# Designing a nanobody against a Campylobacter DUF2314 domain-containing protein

Target sequence: MIKFELDDVESYKLEFGDKFYLPEREKRQNLRTGDIVKLIFRFEDDEFAQVERMWVVVSETNNGKFTGILDNEPFTKGCLNAGDEIKFNYKNVLEIYKDDEN

Starting nanobody, numbered sequentially along the chain: QVQLVESGGALVQPGGSLRLSCAASGFTVRDYMMRWYRQAPGKEREWVAYILEGSGHISYEDSVKGRFTISRDDARNTVYLQMNSLKPEDTAVYYCAKINLSPIRSSHTSWGQGTQVTVSS

Co-folded model of the target and the binder:
């Protein structure tokens, strides 16, 4: 049975230092409904492990705890599907999509 | 080539209704997240409603919940925004957007030219 976890990207910042770029912590902490973020999904079972970076649209915020809707269809089957609810917090946020940037 | 053409914007009295249309060509609307945004004079563009690709999950910005309805007609390749109980605060240019959120390649947004909605007595 394949399970998933979300990576803690703060640990990557500690490991790689200034060469690892994240959106500002304040922005990652203050997401709003409709914001679009990329998370790192780690899928695994007894002999399988795969990492997918996928987009999630924030649907609810509650004191630094977020719920989002998975936008991408995973390549890894049998665990998540597009449209599934994903709970996460600021430590999971790899990227914030900016649709107004040229 | 991707094109998005909004229509249906008009001058309307408070409490009135309008239906905006976004006719798409060069892509299939079902395959992408489609959003309505609005931009009032002097303000930043803000999202209003969206419908996700495939599943069709729908969400609304809090100020329009219960008043606006987004829908998608796959046969006509068109997205709609039904706007009821309109208020002066809804006055804005309304834009349809195709959002391509790629897990592997660059993500991008394609914009229409917008349609003006004015709510005034």

All structures and binding outcomes here are computed predictions, with no experimental measurement behind them.

## 1. M33L/I104T

If M33L/I104T goes ahead, the starting design is predicted to be outperformed as a binder. In CDR1, Met33 rests against target Ile36, whereas Leu33 only grazes target Ile36, Val57 and Asp71. In CDR3, Thr104 gives up the contact of Ile104 with target Phe75, while binder Pro103 gains a backbone hydrogen bond to target Lys38.

With less packing at both swapped positions, the contacts do not readily explain the gain. This variant becomes the reference, the best design so far, on which further swaps are made.

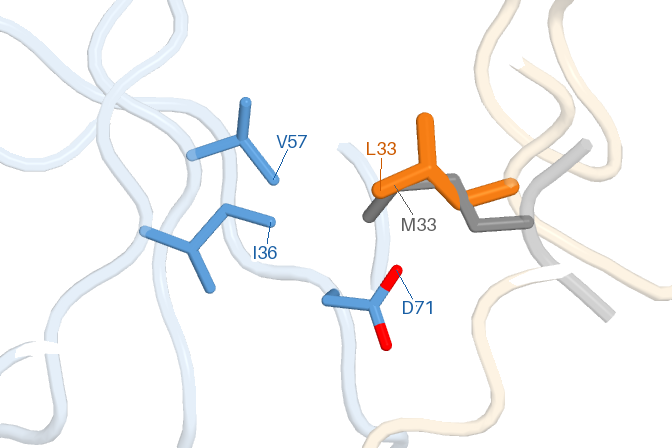
M33L, with the old side chain in gray, the new one in orange, and target Ile36, Val57 and Asp71 in blue. In every panel, a dashed line is a polar contact in that particular model; only those that persist from model to model count as bonds in the text.

## 2. G54L/P103T

In this model, G54L/P103T appears to leave the nanobody better at binding. Gly54 in CDR2 has no stable contact, but leucine reaches target Asn72 and Ala82, and binder Leu52 now meets target Asp71. In CDR3, Thr103 keeps proline's contact with target Asn72 and trades the backbone bond to target Lys38 for packing against target Met54.

The added packing plausibly helps, though neither swap can be credited alone. Both are carried into the reference.

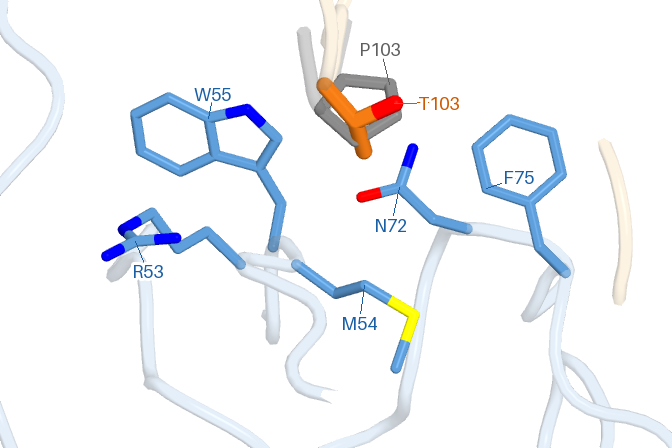
P103T beside target Met54, Trp55 and Asn72.

## 3. E53R/S102D

Predicted affinity following E53R/S102D stays about level with the reference. Glu53 in CDR2 holds a negative charge near target Asp71, whereas Arg53 lies against that residue and hydrogen-bonds to its backbone. Asp102 in CDR3 retains serine's backbone bond to target Trp55.

Relieving charge repulsion should help, and binder Leu33 also gains contact with target Ile36. Losses may offset this, since binder Trp47 lets go of target Thr33, and binder Leu52 of target Asp71. Neither swap is kept.

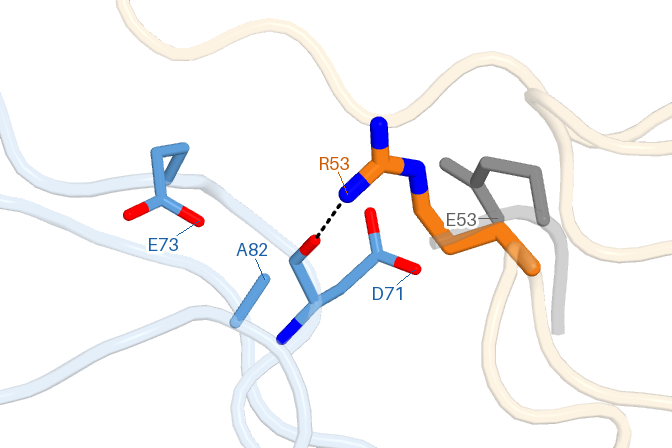
E53R near target Asp71, Glu73 and Ala82.

## 4. T28S/H108S

T28S/H108S in the binder strengthens predicted binding. Position 28 in CDR1 has no lasting target contact as either threonine or serine. Position 108 in CDR3 bonds to target Tyr97 through its backbone, before and after. These unchanged contacts do not explain the improvement. Both swaps join the reference.

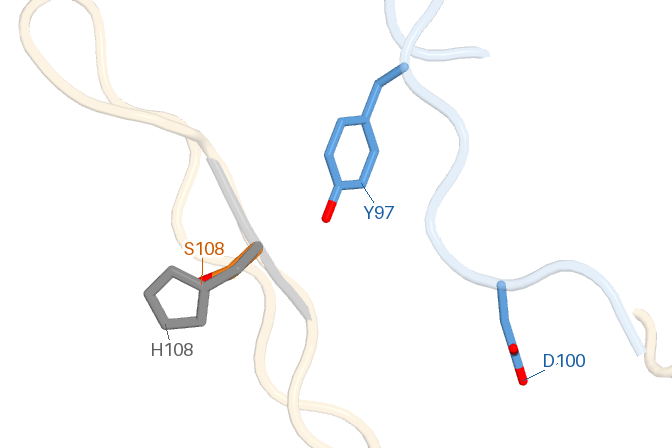
H108S beside target Tyr97 and Asp100.

## 5. R35I/S59H

It seems that R35I/S59H, when placed in the reference, is highly unfavorable to modelled binding. Arg35 in CDR1 hydrogen-bonds to the backbone of target Gly34 and lies against target Ile36. Isoleucine, shorter and with no side-chain donor, does neither.

In CDR2, His59 meets the target's Ser59, where the binder's serine only brushed target Thr33. That addition apparently cannot make up for the arginine, and the reference stands.

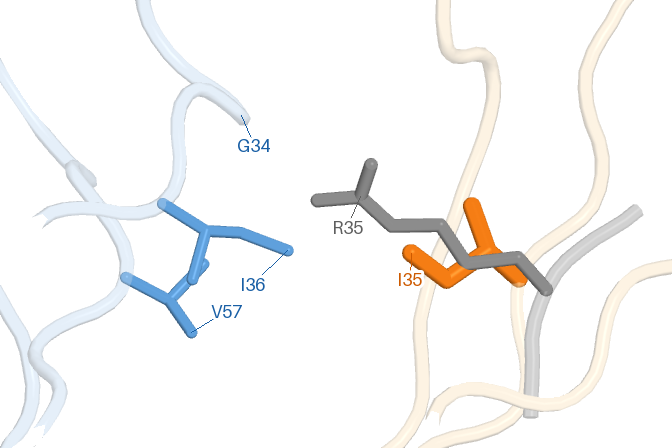
R35I near target Gly34, Ile36 and Val57.

## 6. L101V/S108T

Introduce L101V/S108T and what you get is a steep decline in predicted binding. Leu101 in CDR3 nestles among target Ile36, Trp55, Asp71 and Tyr97, with a backbone bond to target Asn72. Valine, one carbon shorter, keeps only the Trp55 contact, although binder Ile99 picks up target Ile36.

Binder Thr108 preserves the backbone bond to target Tyr97, so the underfilled site at 101 is the likelier cause. The variant is dropped.

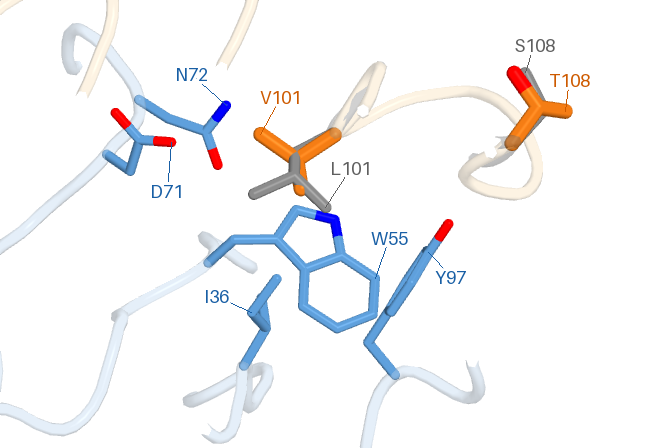
L101V/S108T with target Ile36, Trp55, Asp71, Asn72 and Tyr97.

## 7. L54K/T109M

If L54K/T109M goes ahead, the reference is expected to remain by far the better binder. Binder Lys54 loses leucine's packing against target Asn72, Glu73 and Ala82. In CDR3, Thr109 holds target Tyr97 through both backbone and side-chain hydrogen bonds, which methionine exchanges for contact with target Asp99. Binder Tyr50 also parts from target Gly34. Either swap could account for the decline.

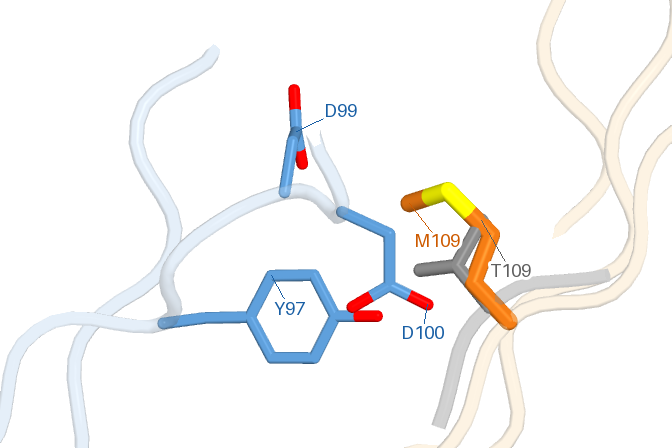
T109M beside target Tyr97, Asp99 and Asp100.

## 8. E53H/T109Y

In this model, E53H/T109Y appears to leave the nanobody much worse at binding. Binder His53 removes the negative charge near target Asp71 but finds no stable partner. Binder Tyr109 spreads over target Tyr97, Asp99 and Asp100 without threonine's hydrogen bonds, and binder Tyr50 loses target Gly34.

Broader packing thus seems a poor substitute for the bonds made at 109. The reference is unchanged.

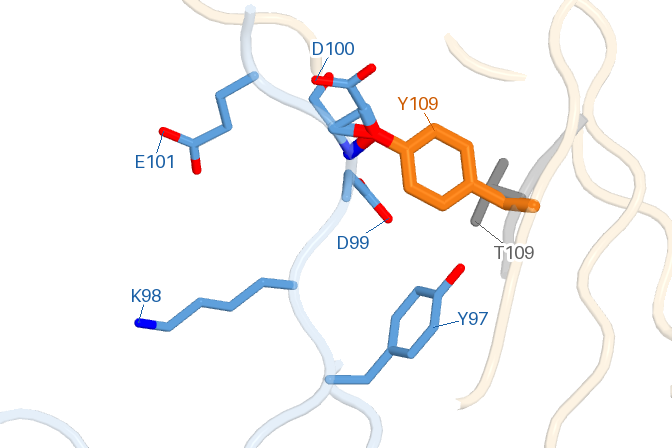
T109Y alongside target Tyr97, Asp99 and Asp100.

## 9. Y50F/L54F

Computed affinity following Y50F/L54F is roughly maintained. In CDR2, Phe50 covers target Gly34 and Val57 just as tyrosine does, suggesting that the hydroxyl is dispensable. Binder Phe54 keeps target Asn72 and Ala82 and exchanges Glu73 for Asp71. Elsewhere, binder Leu52 loses target Asp71 and binder Ile99 gains target Ile36.

Position 54 appears to accept another large hydrophobic residue, but with no clear gain the reference stays.

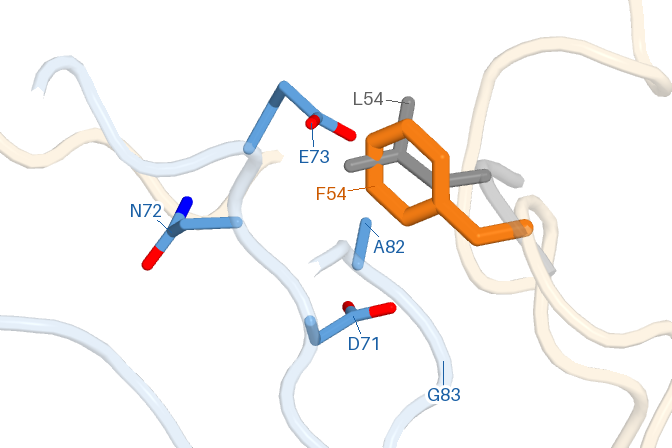
L54F among target Asp71, Asn72, Glu73 and Ala82.

## 10. L54G/S108Y

L54G/S108Y in the binder weakens predicted binding. Returning position 54 to glycine removes its packing against target Asn72, Glu73 and Ala82, while binder Tyr108 keeps the backbone bond to target Tyr97. Binder Thr109 gains a hydrogen bond to target Asp99, but binder Trp47 loses its bond to target Thr33, and binder Leu52 leaves target Asp71.

The missing leucine is the simplest explanation. Neither swap is carried forward.

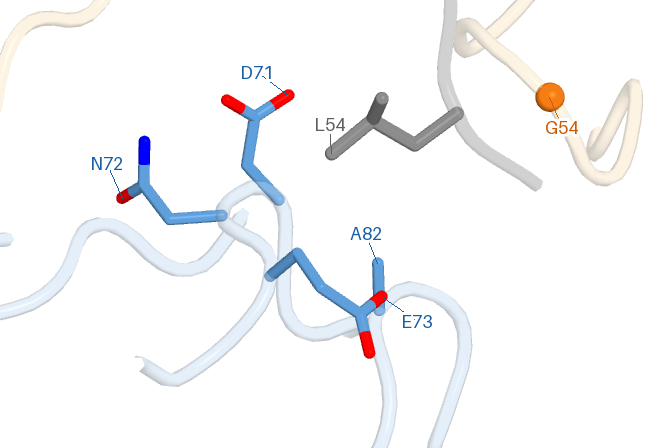
L54G near target Asn72, Glu73 and Ala82.

## 11. L33D/L101Y

It seems that L33D/L101Y is very unfavorable to predicted binding. The model cannot place this nanobody reliably, so its new contacts are unknown. On chemical grounds, Asp33 might be repelled by target Asp71, which binder Leu33 skims. Tyr101 might be too bulky for leucine's place between target Ile36, Trp55, Asp71 and Tyr97. Both ideas are conjecture, and the reference is retained.

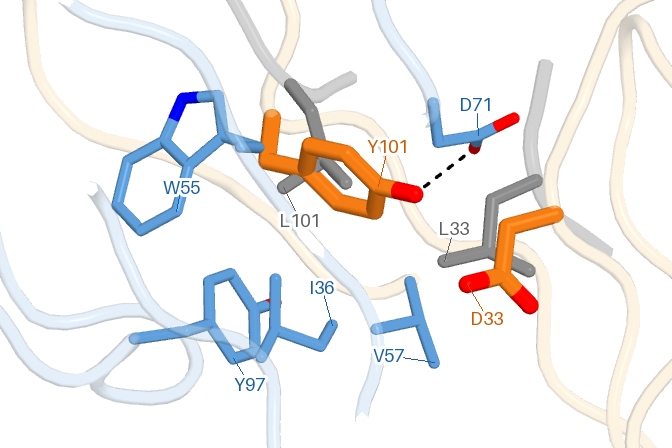
L33D/L101Y with target Ile36, Trp55, Val57, Asp71 and Tyr97.

## 12. L54N/T103F

Introduce L54N/T103F and what you get is a decline in modelled binding. Binder Asn54 replaces leucine's packing with a hydrogen bond to the backbone of target Asp71. Binder Phe103 keeps target Asn72 but loses target Met54.

Binder Ser55 now reaches target Ala82, while binder Tyr50 leaves target Gly34 and binder Ser107 loses its bond to target Trp55. The new contacts apparently do not repay these losses, so the variant is set aside.

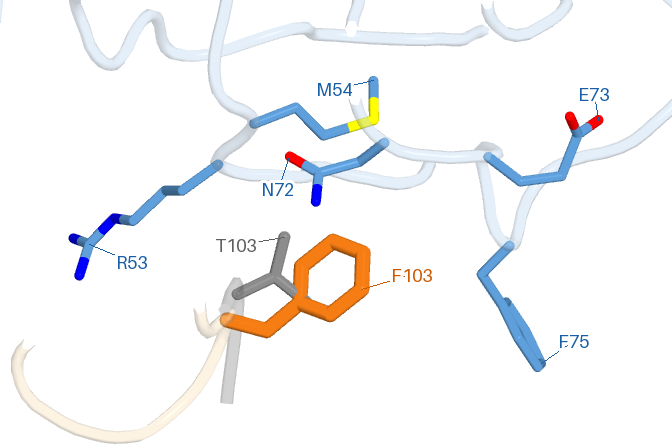
T103F beside target Met54, Asn72 and Phe75.

## 13. L33N/L101W

If L33N/L101W goes ahead, the reference is predicted to remain much the stronger binder. Binder Asn33 turns a glancing contact with target Asp71 into a hydrogen bond. Binder Trp101 also bonds to Asp71 and packs against it and target Ile36, Trp55 and Val57, but gives up leucine's links to target Tyr97 and Asn72.

Binder Glu53 no longer sits near target Asp71, yet binder Ser107 loses its bond to target Trp55 and binder Tyr50 leaves target Gly34. The large ring may displace its neighbors, at a cost greater than the new bonds return.

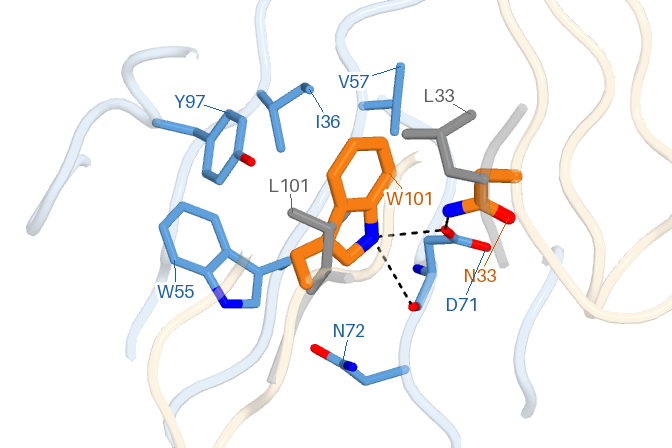
L33N/L101W among target Ile36, Trp55, Asp71, Asn72 and Tyr97.

## 14. L54G/T103S

In this model, L54G/T103S appears to leave the nanobody worse at binding. Binder Ser103 keeps threonine's contacts with target Met54 and Asn72, and binder Thr104 gains target Phe75. Gly54, however, forfeits all of leucine's packing, and binder Tyr50 and Leu52 lose target Gly34 and Asp71, respectively.

As in variant 10, suspicion falls on the glycine, although it is not tested alone. The reference holds.

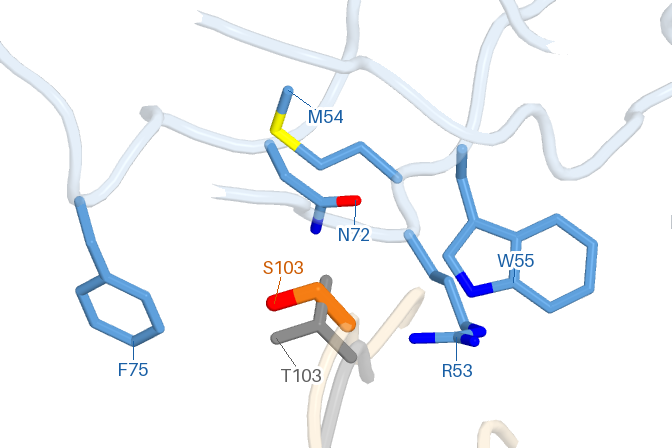
T103S near target Met54, Trp55 and Asn72.

## 15. Y50M/S108G

Predicted affinity following Y50M/S108G is about that of the reference. Binder Met50 covers target Gly34 and Val57 as tyrosine does, so a flexible hydrophobic chain seems able to stand in for the ring. Binder Gly108 still bonds to target Tyr97, as a backbone bond requires no side chain. The swaps are tolerated but not adopted.

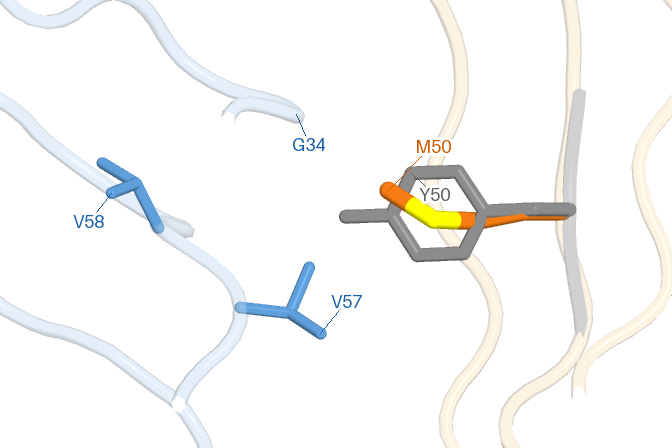
Y50M beside target Gly34, Val57 and Val58.

## 16. R35A/S55A

R35A/S55A in the binder greatly weakens computed binding. Ala35 loses arginine's hold on target Gly34 and Ile36, while Ala55 in CDR2 loses only faint contacts with target Ile69 and Gly83.

Binder Tyr50 takes over the Gly34 bond and Ile36 packing, but binder Tyr37 and Trp47 lose their bonds to target Asp99 and Thr33, and binder Leu52 leaves target Asp71. Arg35 may therefore help seat the surrounding surface. The variant is discarded.

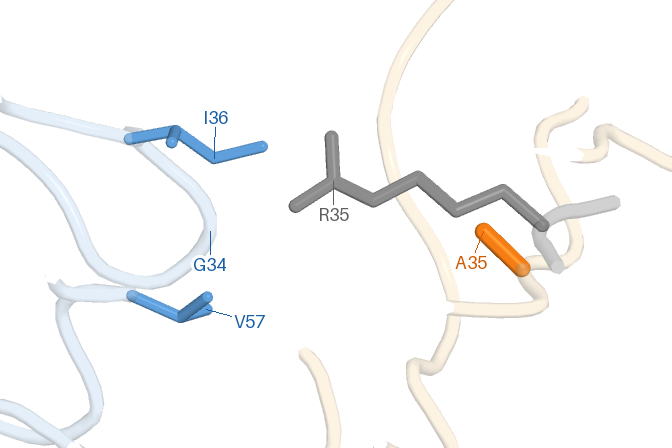
R35A near target Gly34, Ile36 and Val57.

## 17. L33I/S107G

It seems that L33I/S107G, when placed in the reference, is unfavorable to predicted binding. Binder Ile33 sits more firmly against target Asp71 than leucine does. In CDR3, Ser107 hydrogen-bonds to target Trp55 and rests on target Tyr97, whereas glycine merely brushes Tyr97. Losing the hydroxyl, perhaps with added loop flexibility, is the likelier cause. Neither swap is kept.

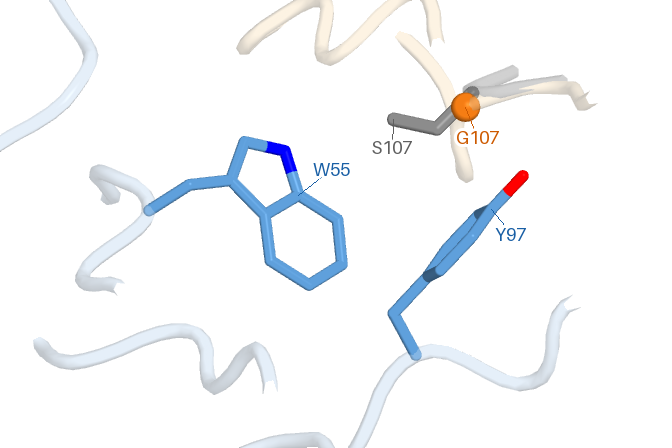
S107G beside target Trp55 and Tyr97.

## 18. E53R/T109R

Introduce E53R/T109R and what you get is a large drop in predicted binding. Binder Arg53 engages target Asp71 as in variant 3. Binder Arg109 forms a salt bridge with target Asp99 but abandons the bonds to target Tyr97. Binder Tyr50 gains a bond to the backbone of target Val58, while binder Trp47, Leu52 and Leu54 lose interactions with target Thr33, Asp71 and Asn72, respectively.

Since E53R is tolerated alongside S102D, T109R is the probable cause, despite its complementary charge. The reference stays.

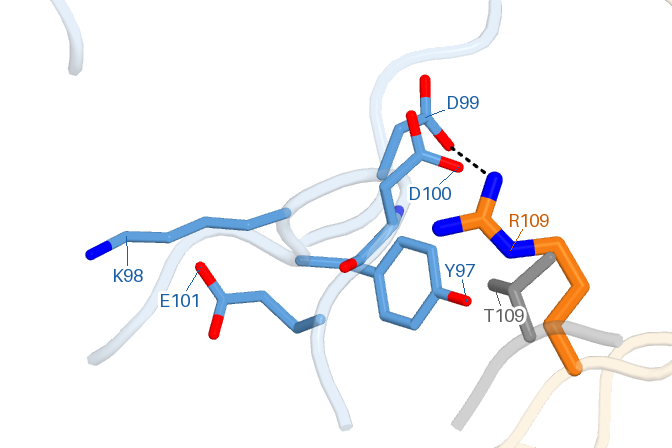
T109R alongside target Tyr97, Asp99 and Asp100.

## 19. R35L/S59F

If R35L/S59F goes ahead, the reference is expected to remain the better binder. Binder Leu35 loses arginine's contacts with target Gly34 and Ile36. Binder Tyr50 again takes these over, and binder Trp47 loses its bond to target Thr33.

Binder Phe59, unlike the serine it replaces, lies across target Val57, Ser59 and Ile69. This packing may explain why the decline is milder than in the other variants lacking Arg35.

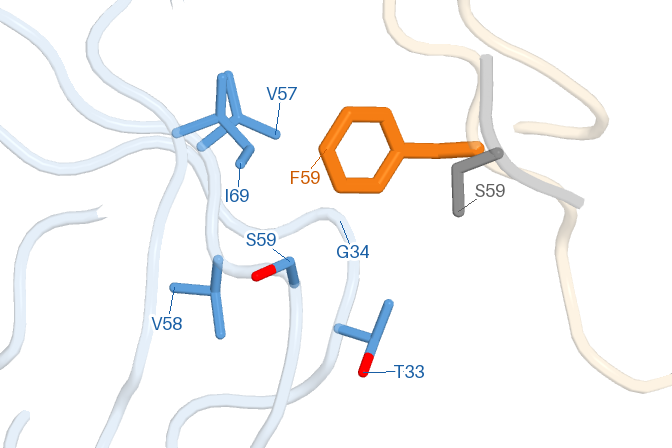
Binder swap S59F near target Val57, Ser59 and Ile69.

## The final design and what the target wants

The best design is variant 4, which carries T28S/M33L/G54L/P103T/I104T/H108S. It is predicted to bind far better than the start, and its interface is modelled with confidence.

Final sequence: QVQLVESGGALVQPGGSLRLSCAASGFSVRDYLMRWYRQAPGKEREWVAYILELSGHISYEDSVKGRFTISRDDARNTVYLQMNSLKPEDTAVYYCAKINLSTTRSSSTSWGQGTQVTVSS

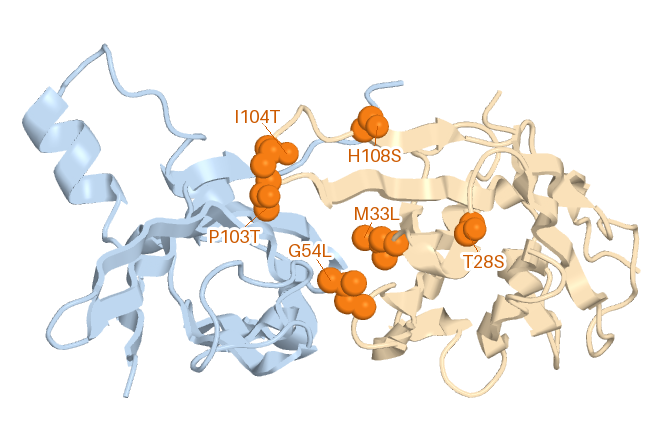
The final complex, with the target in pale blue, the binder in pale orange, and side chains that differ from the start as orange spheres.

Because the swaps come in pairs, preferences at single positions are inferences. The predictions most strongly favor keeping three binder residues. Arg35 supplies a long hydrogen-bond donor for the backbone of target Gly34. Leu101 offers a medium-sized hydrophobic side chain to target Ile36, Trp55, Asp71 and Tyr97. Thr109 bonds to target Tyr97 through its backbone and its small hydroxyl-bearing side chain.

Around these, the predictions favor leucine or phenylalanine at binder position 54 against target Asn72 and Ala82, and serine at 107 for target Trp55. Threonine suits binder position 103, beside target Met54. Binder position 50 accepts tyrosine, phenylalanine or methionine, and 108 accepts serine or glycine. The binder's framework residues Tyr37, Trp47 and Trp111 also contact the target, but no alternatives are tested.

The predictions disfavor variants with an aliphatic residue at binder position 35, a smaller or aromatic one at 101, a bulky one at 109, glycine at 107, or glycine or a polar residue at 54. New packing, hydrogen bonds and even a salt bridge do not rescue predicted binding when the contacts of Arg35, Leu101 or Thr109 are given up.